The binder in this study, a nanobody, covered a patch of helices and adjoining loops on a zinc finger CGNR domain-containing protein from Actinomycetes. All structures were computed, and every statement about binding is a prediction drawn from a modeled interface, not a measurement.

Target sequence: MFVGGHVALNLVNTVAWRLDPARREERLPDDDALRRWAEAAGFTVVADGGVTEVRELREVAHRVLEPLATGAEPGDVEPLRRLIVGALARAEVASVVPLEWRIPVHGTRDLRDALALETWRLLQFEDLTRLCRCADDGCGRLFLDRSRNGSRRWCSSADCGNRERARRHYQRARR

Starting nanobody: DVQLVESGGGLVQPGGSLRLSCAASESISRFYSMAWYRQGPGEQRELVAVIMGTRYITYADSVKGRFTISRDNAKNMVYLLMSNLRPEDTAVYYCNRKRQPPWGQGTQVTVSS

Backbone model:
């Protein structure tokens, strides 16, 4: 589900209910899930694989992005720096004006590398004063608030509402 | 718990100026971002200004050029200097790091003739 407003945020949001250990859910449990997610996000995926590498990048990125979304000091950036530098070292130049990078599609690291560069683009080019964390106590999703007056509080009322309704039904059904 | 106390509001005529202050119970040097929000009657809290790190500042379009956010980490204070005030600036003003509870009680700014 794409509510972040940037693909790097949609990646970190593939862990549902990050702030609630009882409900926390891995939305990329295997390579098939990763392939479906990546295709929905607009990537061409030629081979299955890479979910472990993508989940590692996801958590490295989250440790930097989540503090920024709540106004805290950013986390340790060195692991993220290493992933971005590695991605650039393997990238090709797609254009000089403007400078654009292309990740060759060679194996399981290609998607991780592409998403590392998207994480860099988020940090470099987006207005991070608009980076927010969902107000729901358990959700933990991150998003860019592009509302005119900076008033958006939730990642999605429909998404949060659906989870709240399912949670209430689940609690009643278990009794 | 971080407690935030806003002050400096009041009644002012259109075109007037006010300086809002925000005192925090903990050192604000540990907060990467500090912001001012405002809430008019029956409205949601809206972002007014943000200072992020030492030098990245943004303003809502409606206040750009009239309001100035600043922070003084040594005095543990955040400020909002408001000039050329308009009736539509009437609201309760809050400081916060990024919509993170708890909120202070705010300070009322009323702009009327």
């Amino acid at each position: 589900m794409f509510v972040g407003g940037h693909v790097a945020l949609n990646l970190v949001n593939t862990v549902a209910w990050r702030l609630d250990p009882a409900r926390r859910e891995e939305r990329l449990p295997d390579d098939d899930a990763l392939r479906r997610w990546a295709e929905a996000a607009g990537f061409t995926v030629v081979a299955d694989g890479g979910v472990t590498e993508v989940r590692e990048l996801r958590e490295v990125a989250h440790r930097v992005l989540e503090p920024l979304a709540t106004g805290a000091e950013p986390g340790d950036v060195e692991p993220l720096r290493r992933l971005i530098v590695g991605a650039l070292a393997r990238a090709e130049v797609a254009s000089v004006v403007p400078l654009e990078w292309r990740i060759p599609v060679h194996g399981t690291r290609d998607l991780r590398d592409a998403l590392a560069l998207e994480t860099w683009r988020l940090l470099q080019f987006e207005d991070l004063t608009r980076l927010c964390r969902c107000a729901d106590d358990g959700c933990g999703r991150l998003f860019l608030d592009r509302s005119r007056n900076g008033s958006r509080r939730w990642c999605s009322s429909a998404d949060c509402g659906n989870r709240e309704r399912a949670r209430r039904h689940y609690q009643r059904a278990r009794r | 718990d971080v407690q935030l106390v806003e002050s400096g509001g009041g009644l002012v005529q259109p075109g007037g100026s006010l300086r809002l202050s925000c005192a925090a119970s903990e050192s604000i040097s540990r907060f990467y971002s500090m912001a001012w929000y405002r809430q008019g009657p029956g409205e949601q809290r809206e972002l007014v200004a943000v200072i992020m790190g030492t030098r990245y500042i943004t303003y809502a379009d409606s206040v750009k050029g009239r309001f100035t956010i600043s922070r003084d980490n040594a005095k543990n204070m955040v400020y909002l200097l408001m000039s050329n005030l308009r009736p539509e600036d009437t609201a309760v003003y809050y400081c916060n790091r990024k919509r993170q509870p708890p909120w202070g009680q705010g300070t009322q700014v009323t702009v009327s003739s």

Residues are numbered sequentially along each chain, without an antibody numbering scheme. The patch comprised target residues Leu68 to Pro74, Leu128 to Leu131, and a loop around Gly150. Mutations always refer to the nanobody, and each variant was compared with the template, the best design up to that point.

The first variant was Met52→Gln + Arg97→Tyr. Met52, in CDR2, lay against the target's Leu128 and Thr129, while Arg97, in CDR3, touched Gly71 and hydrogen-bonded to the Thr70 backbone. The variant ranked lower, with no reliable placement on the target. Losing either the nonpolar contact or the hydrogen bond could have been responsible.

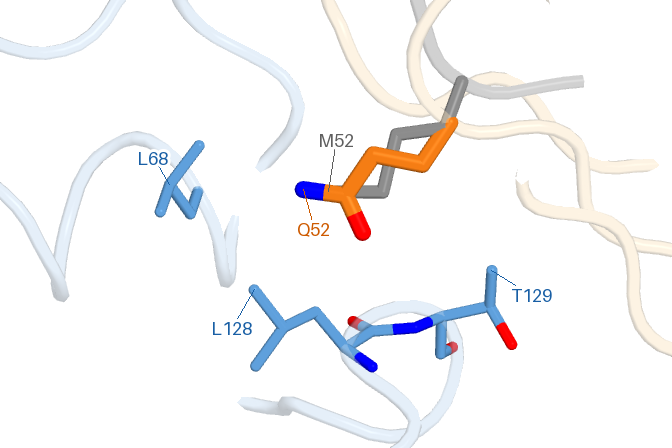
Met52→Gln beside Leu68, Leu128 and Thr129, with the old side chain gray, the new one orange and target residues blue. Dashes in these pictures mark polar contacts in a single prediction; the discussion ignores those that don't recur across predictions.

Tyr32→Ser changed a CDR1 residue that rested on the target's Leu68, Glu73 and Pro74 and made a backbone hydrogen bond with Gly71. It was predicted to bind far more tightly and became the template. Ser32 kept the Gly71 bond and Pro74 contact and added hydrogen bonds to the Ala72 backbone. Removing the ring probably let the two backbones fit together more closely. Elsewhere, the binder's Asp61 gained a salt bridge with Arg148 and its Thr58 a hydrogen bond to Asp127, while its Leu47 lost a backbone bond with Asn149.

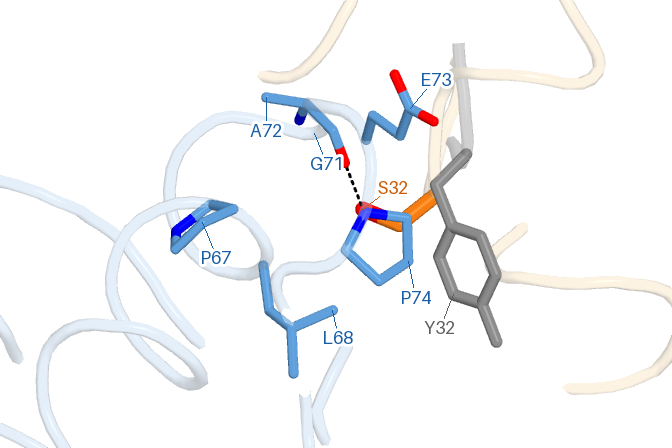
Tyr32→Ser beside target residues Pro67, Leu68 and Gly71 to Pro74.

Ser32→Arg + Arg97→Asn altered the serine bonded to the target's Gly71 and Ala72 and the arginine bonded to its Thr70. This was a far poorer predicted binder, and no dependable complex emerged. Arginine may have crowded position 32, or asparagine fallen short at 97.

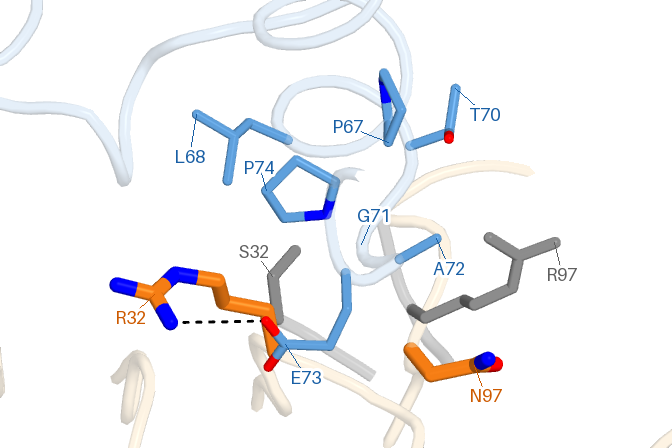
Ser32→Arg + Arg97→Asn beside target residues Pro67, Leu68 and Thr70 to Pro74.

In Tyr56→Ser + Gln100→Leu, the CDR2 tyrosine had only grazed the target's Thr129, and the CDR3 glutamine had touched Thr70 and hydrogen-bonded to Arg133. The variant ranked about level, so the template stayed. Ser56 remained marginal, and Leu100 lay against both of glutamine's partners without the hydrogen bond. The binder's Arg97 lost its Thr70 bond, and its Lys98 traded a bond to Leu68 for one to Thr129. Neither original side chain seemed essential.

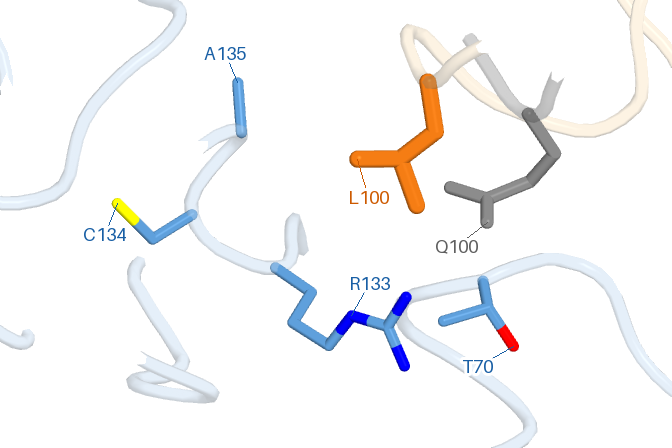
Gln100→Leu beside target residues Thr70, Arg133, Cys134 and Ala135.

Arg30→Lys replaced a CDR1 residue that met the target's Glu73 through packing, a salt bridge and a backbone hydrogen bond. Predicted binding was essentially unchanged, and the mutation was not kept. Lys30 retained only the packing, suggesting that those polar links contributed little.

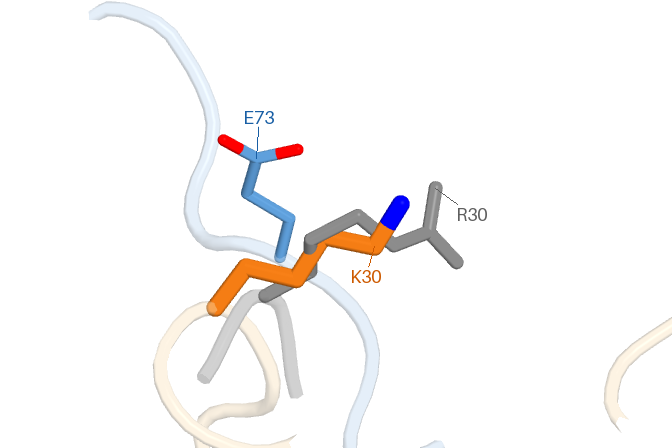
Arg30→Lys beside the target's Glu73.

Arg30→His + Lys98→Arg changed the same Glu73 partner along with a CDR3 lysine that hydrogen-bonded to the target backbone at Leu68, Leu128 and Leu131. The variant was predicted to bind more weakly. His30 merely touched Glu73. Arg98 kept the Leu131 bond and added one to Thr129, but lost those to Leu68 and Leu128. Lysine's compact charged tip may suit this cluster of backbone oxygens better than a broad, flat guanidinium group, although His30 could have shared the blame.

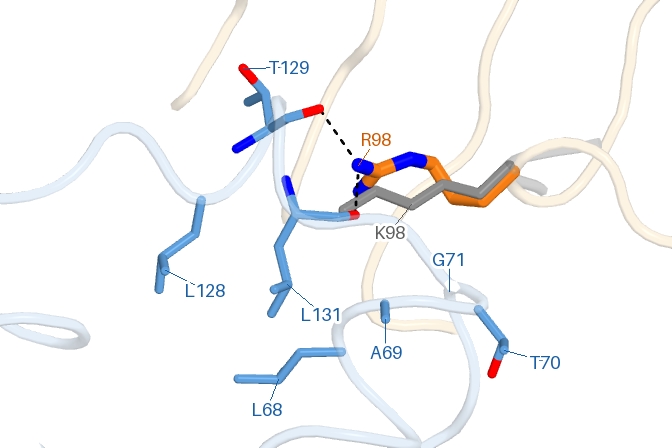
Lys98→Arg beside target residues Leu68 to Gly71, Leu128, Thr129 and Leu131.

Next came Ser33→Arg + Gln100→Ala. Ser33, in CDR1, scarcely reached the target's Gly71, and Gln100 contacted Thr70 and Arg133. The pair ranked far lower and could not be placed with confidence. A long side chain may not have fitted at 33, but the effect of shortening residue 100 could not be separated out.

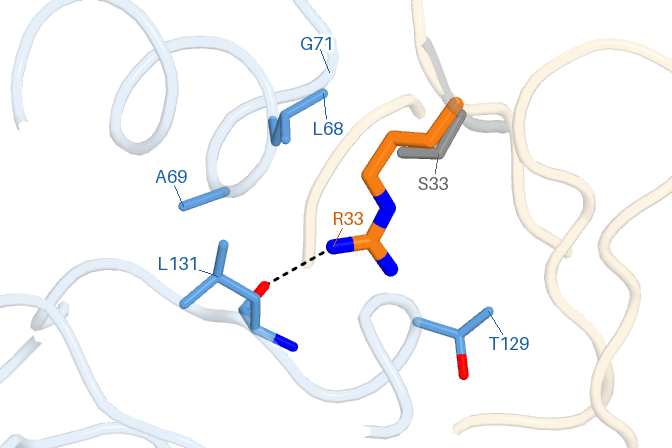
Ser33→Arg beside target residues Leu68, Ala69, Gly71, Thr129 and Leu131.

Ser32→His put a ring where serine had bonded to the target's Gly71 and Ala72 and touched Pro74. On its own, it made a far poorer predicted binder, with no trustworthy binding geometry. As with the original tyrosine, bulk probably hindered a close approach to this loop.

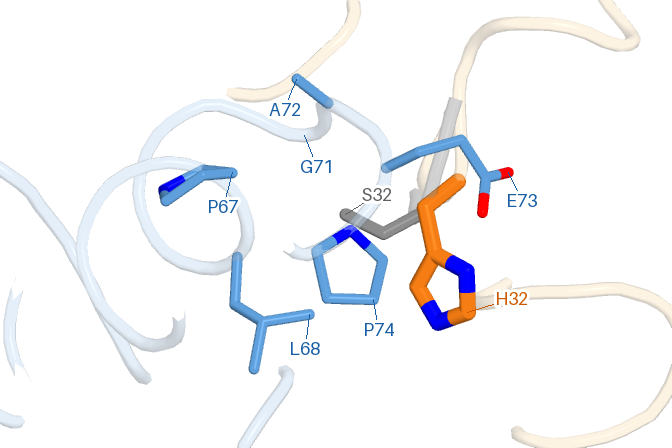
Ser32→His beside target residues Pro67, Leu68 and Gly71 to Pro74.

Ser32→Asn offered the same Gly71, Ala72 and Pro74 site a polar side chain somewhat larger than serine. It ranked lower. Asn32 held the Gly71 backbone bond and hydrogen-bonded to Glu73, but gave up Ala72 and Pro74. The new bond apparently did not make up for the lost fit.

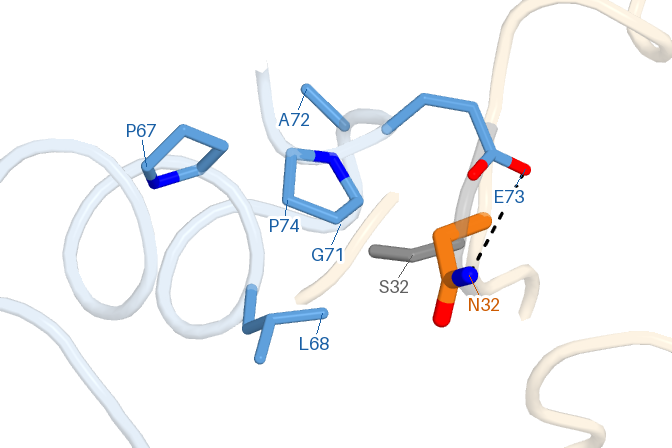
Ser32→Asn beside target residues Pro67, Leu68 and Gly71 to Pro74.

Ser33→Gly + Thr58→Arg changed the serine at the fringe of the target's Gly71 and a CDR2 threonine that hydrogen-bonded to Asp127 and Thr129. This variant was predicted to bind more tightly and became the template. Gly33 formed a backbone hydrogen bond with Gly71. Arg58 lost the Asp127 bond but engaged both the side chain and backbone of Thr129 and lay against Arg130, despite their like charges. Glycine's flexibility, arginine's reach or both could have supplied the gain.

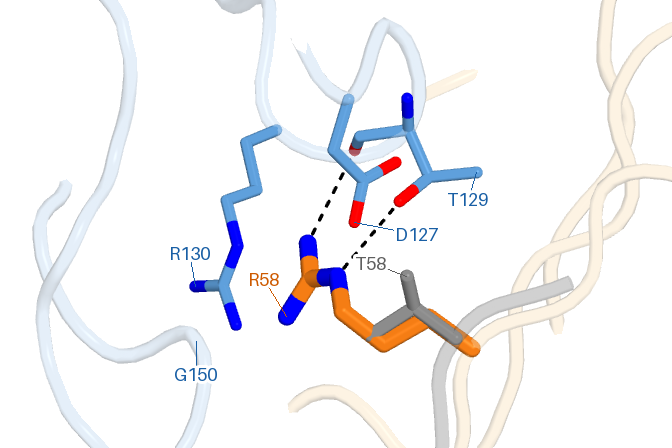
Thr58→Arg beside target residues Asp127, Thr129, Arg130 and Gly150.

Ser32→Ala + Tyr56→Ser removed the hydroxyl near the target's Ala72 and the ring that brushed Thr129. The variant ranked about the same and was set aside. Ala32 preserved the backbone bonds with Gly71 and Ala72 and nestled against Leu68 and Pro74, while Ser56 stayed peripheral. Small size therefore seemed to matter more at 32 than the hydroxyl did.

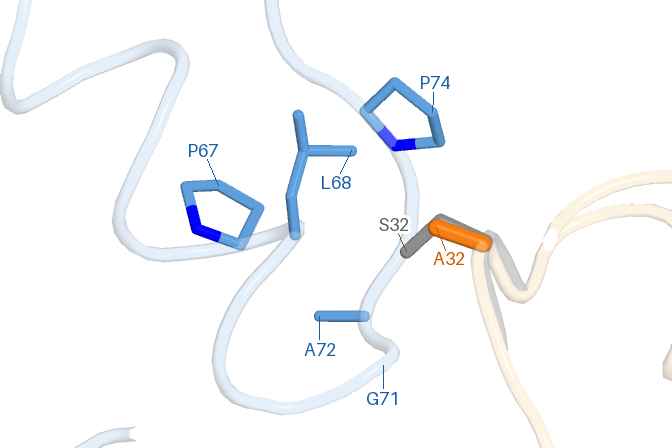
Ser32→Ala beside target residues Pro67, Leu68, Gly71, Ala72 and Pro74.

Arg30→Lys was then tried on this template, where the arginine simply leaned on the target's Glu73. It was an equally good predicted binder, and the template stood. Lysine made the same contact, as might be expected of another long, positive side chain.

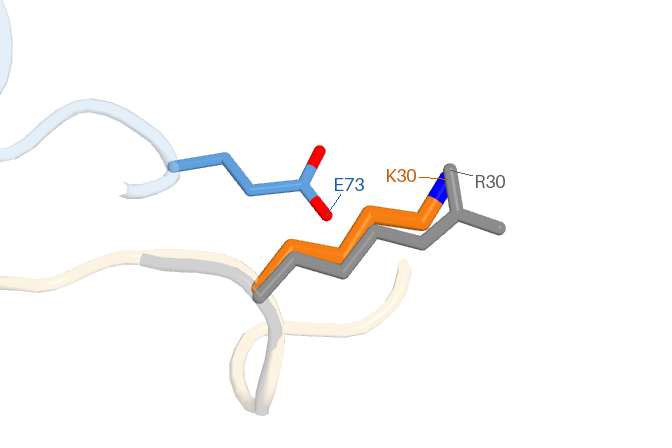
Arg30→Lys next to Glu73 of the target.

Arg30→Gln + Met52→Thr altered that Glu73 contact and the methionine now spanning the target's Leu68, Leu128 and Thr129. The variant was predicted to bind far more weakly, with no credible docked arrangement. Short, branched threonine may have failed to cover the leucines, although removing the charge at 30 may also have mattered.

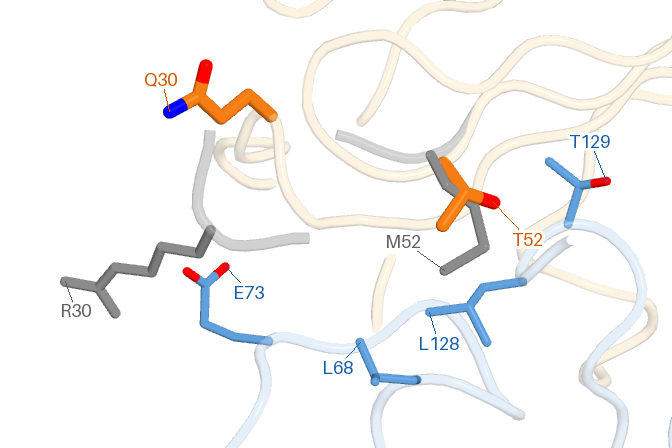
Arg30→Gln + Met52→Thr beside target residues Leu68, Glu73, Leu128 and Thr129.

Gly33→Asp + Arg58→His replaced the glycine bonded to the target's Gly71 and the arginine contacting Thr129 and Arg130. It ranked far lower, and its position on the target was uncertain. Aspartate may have brought unwelcome bulk and charge near backbone oxygens, and histidine may have missed arginine's hydrogen bonds.

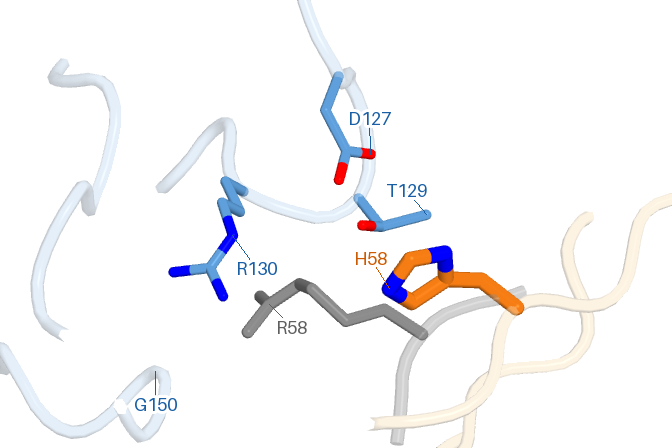
Arg58→His beside target residues Asp127, Thr129, Arg130 and Gly150.

Ile28→Leu + Tyr56→Asn combined a CDR1 position lacking any consistent target contact with the tyrosine that skimmed the target's Thr129. The variant was a better predicted binder and became the template. Leu28 still made no stable contact, Asn56 only lightly touched Asp127, Leu128 and Thr129, and the binder's Arg97 gained a hydrogen bond to the Thr70 side chain. These contacts did not clearly explain the gain, and neither mutation was tested alone.

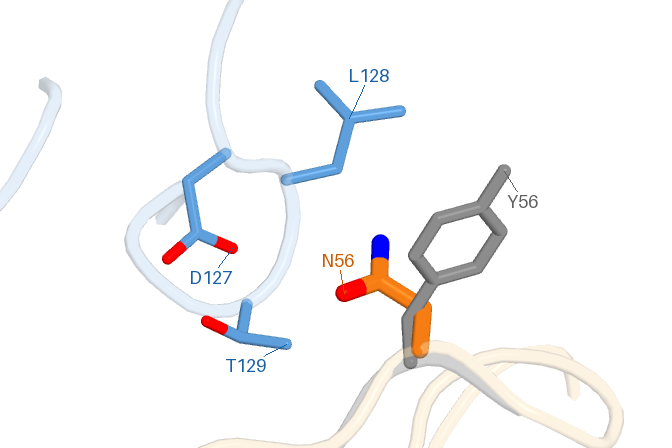
Tyr56→Asn beside target residues Asp127, Leu128 and Thr129.

That variant was the best design overall, carrying Ile28→Leu + Tyr32→Ser + Ser33→Gly + Tyr56→Asn + Thr58→Arg. It was predicted to bind far more tightly than the starting nanobody, and its interface was modeled with confidence.

Final nanobody: DVQLVESGGGLVQPGGSLRLSCAASESLSRFSGMAWYRQGPGEQRELVAVIMGTRNIRYADSVKGRFTISRDNAKNMVYLLMSNLRPEDTAVYYCNRKRQPPWGQGTQVTVSS

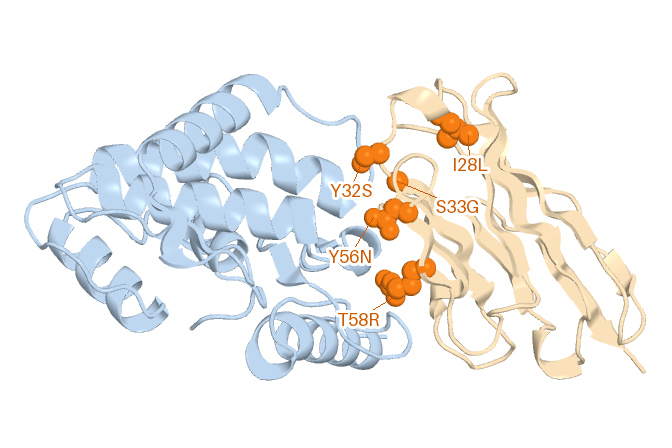
The final complex, with the target pale blue, the binder pale orange and side chains that differ from the start as orange spheres.

The predictions favored a binder that hydrogen-bonded closely to this target's exposed backbone. The clearest preference was for a small residue at binder position 32, serine or apparently alanine, against the target's Gly71 and Ala72, with glycine beside it at 33 in the best design. The binder's Lys98 bridged the backbone at Leu68, Leu128 and Leu131, and its Arg97 held Thr70. Flexible, nonpolar Met52 covered Leu68 and Leu128, long, polar Arg58 engaged Thr129, and framework Asp61 paired with Arg148. Support for these residues came from contacts and combined mutations, so their individual contributions remained uncertain.

There was more latitude at the edges, where the models accepted arginine or lysine at 30, tyrosine, serine or asparagine at 56, and glutamine or leucine at 100. They argued most directly against rings or other larger side chains at 32 and, more tentatively, against large or charged residues at 33 and replacement of Met52, Arg97 or Lys98.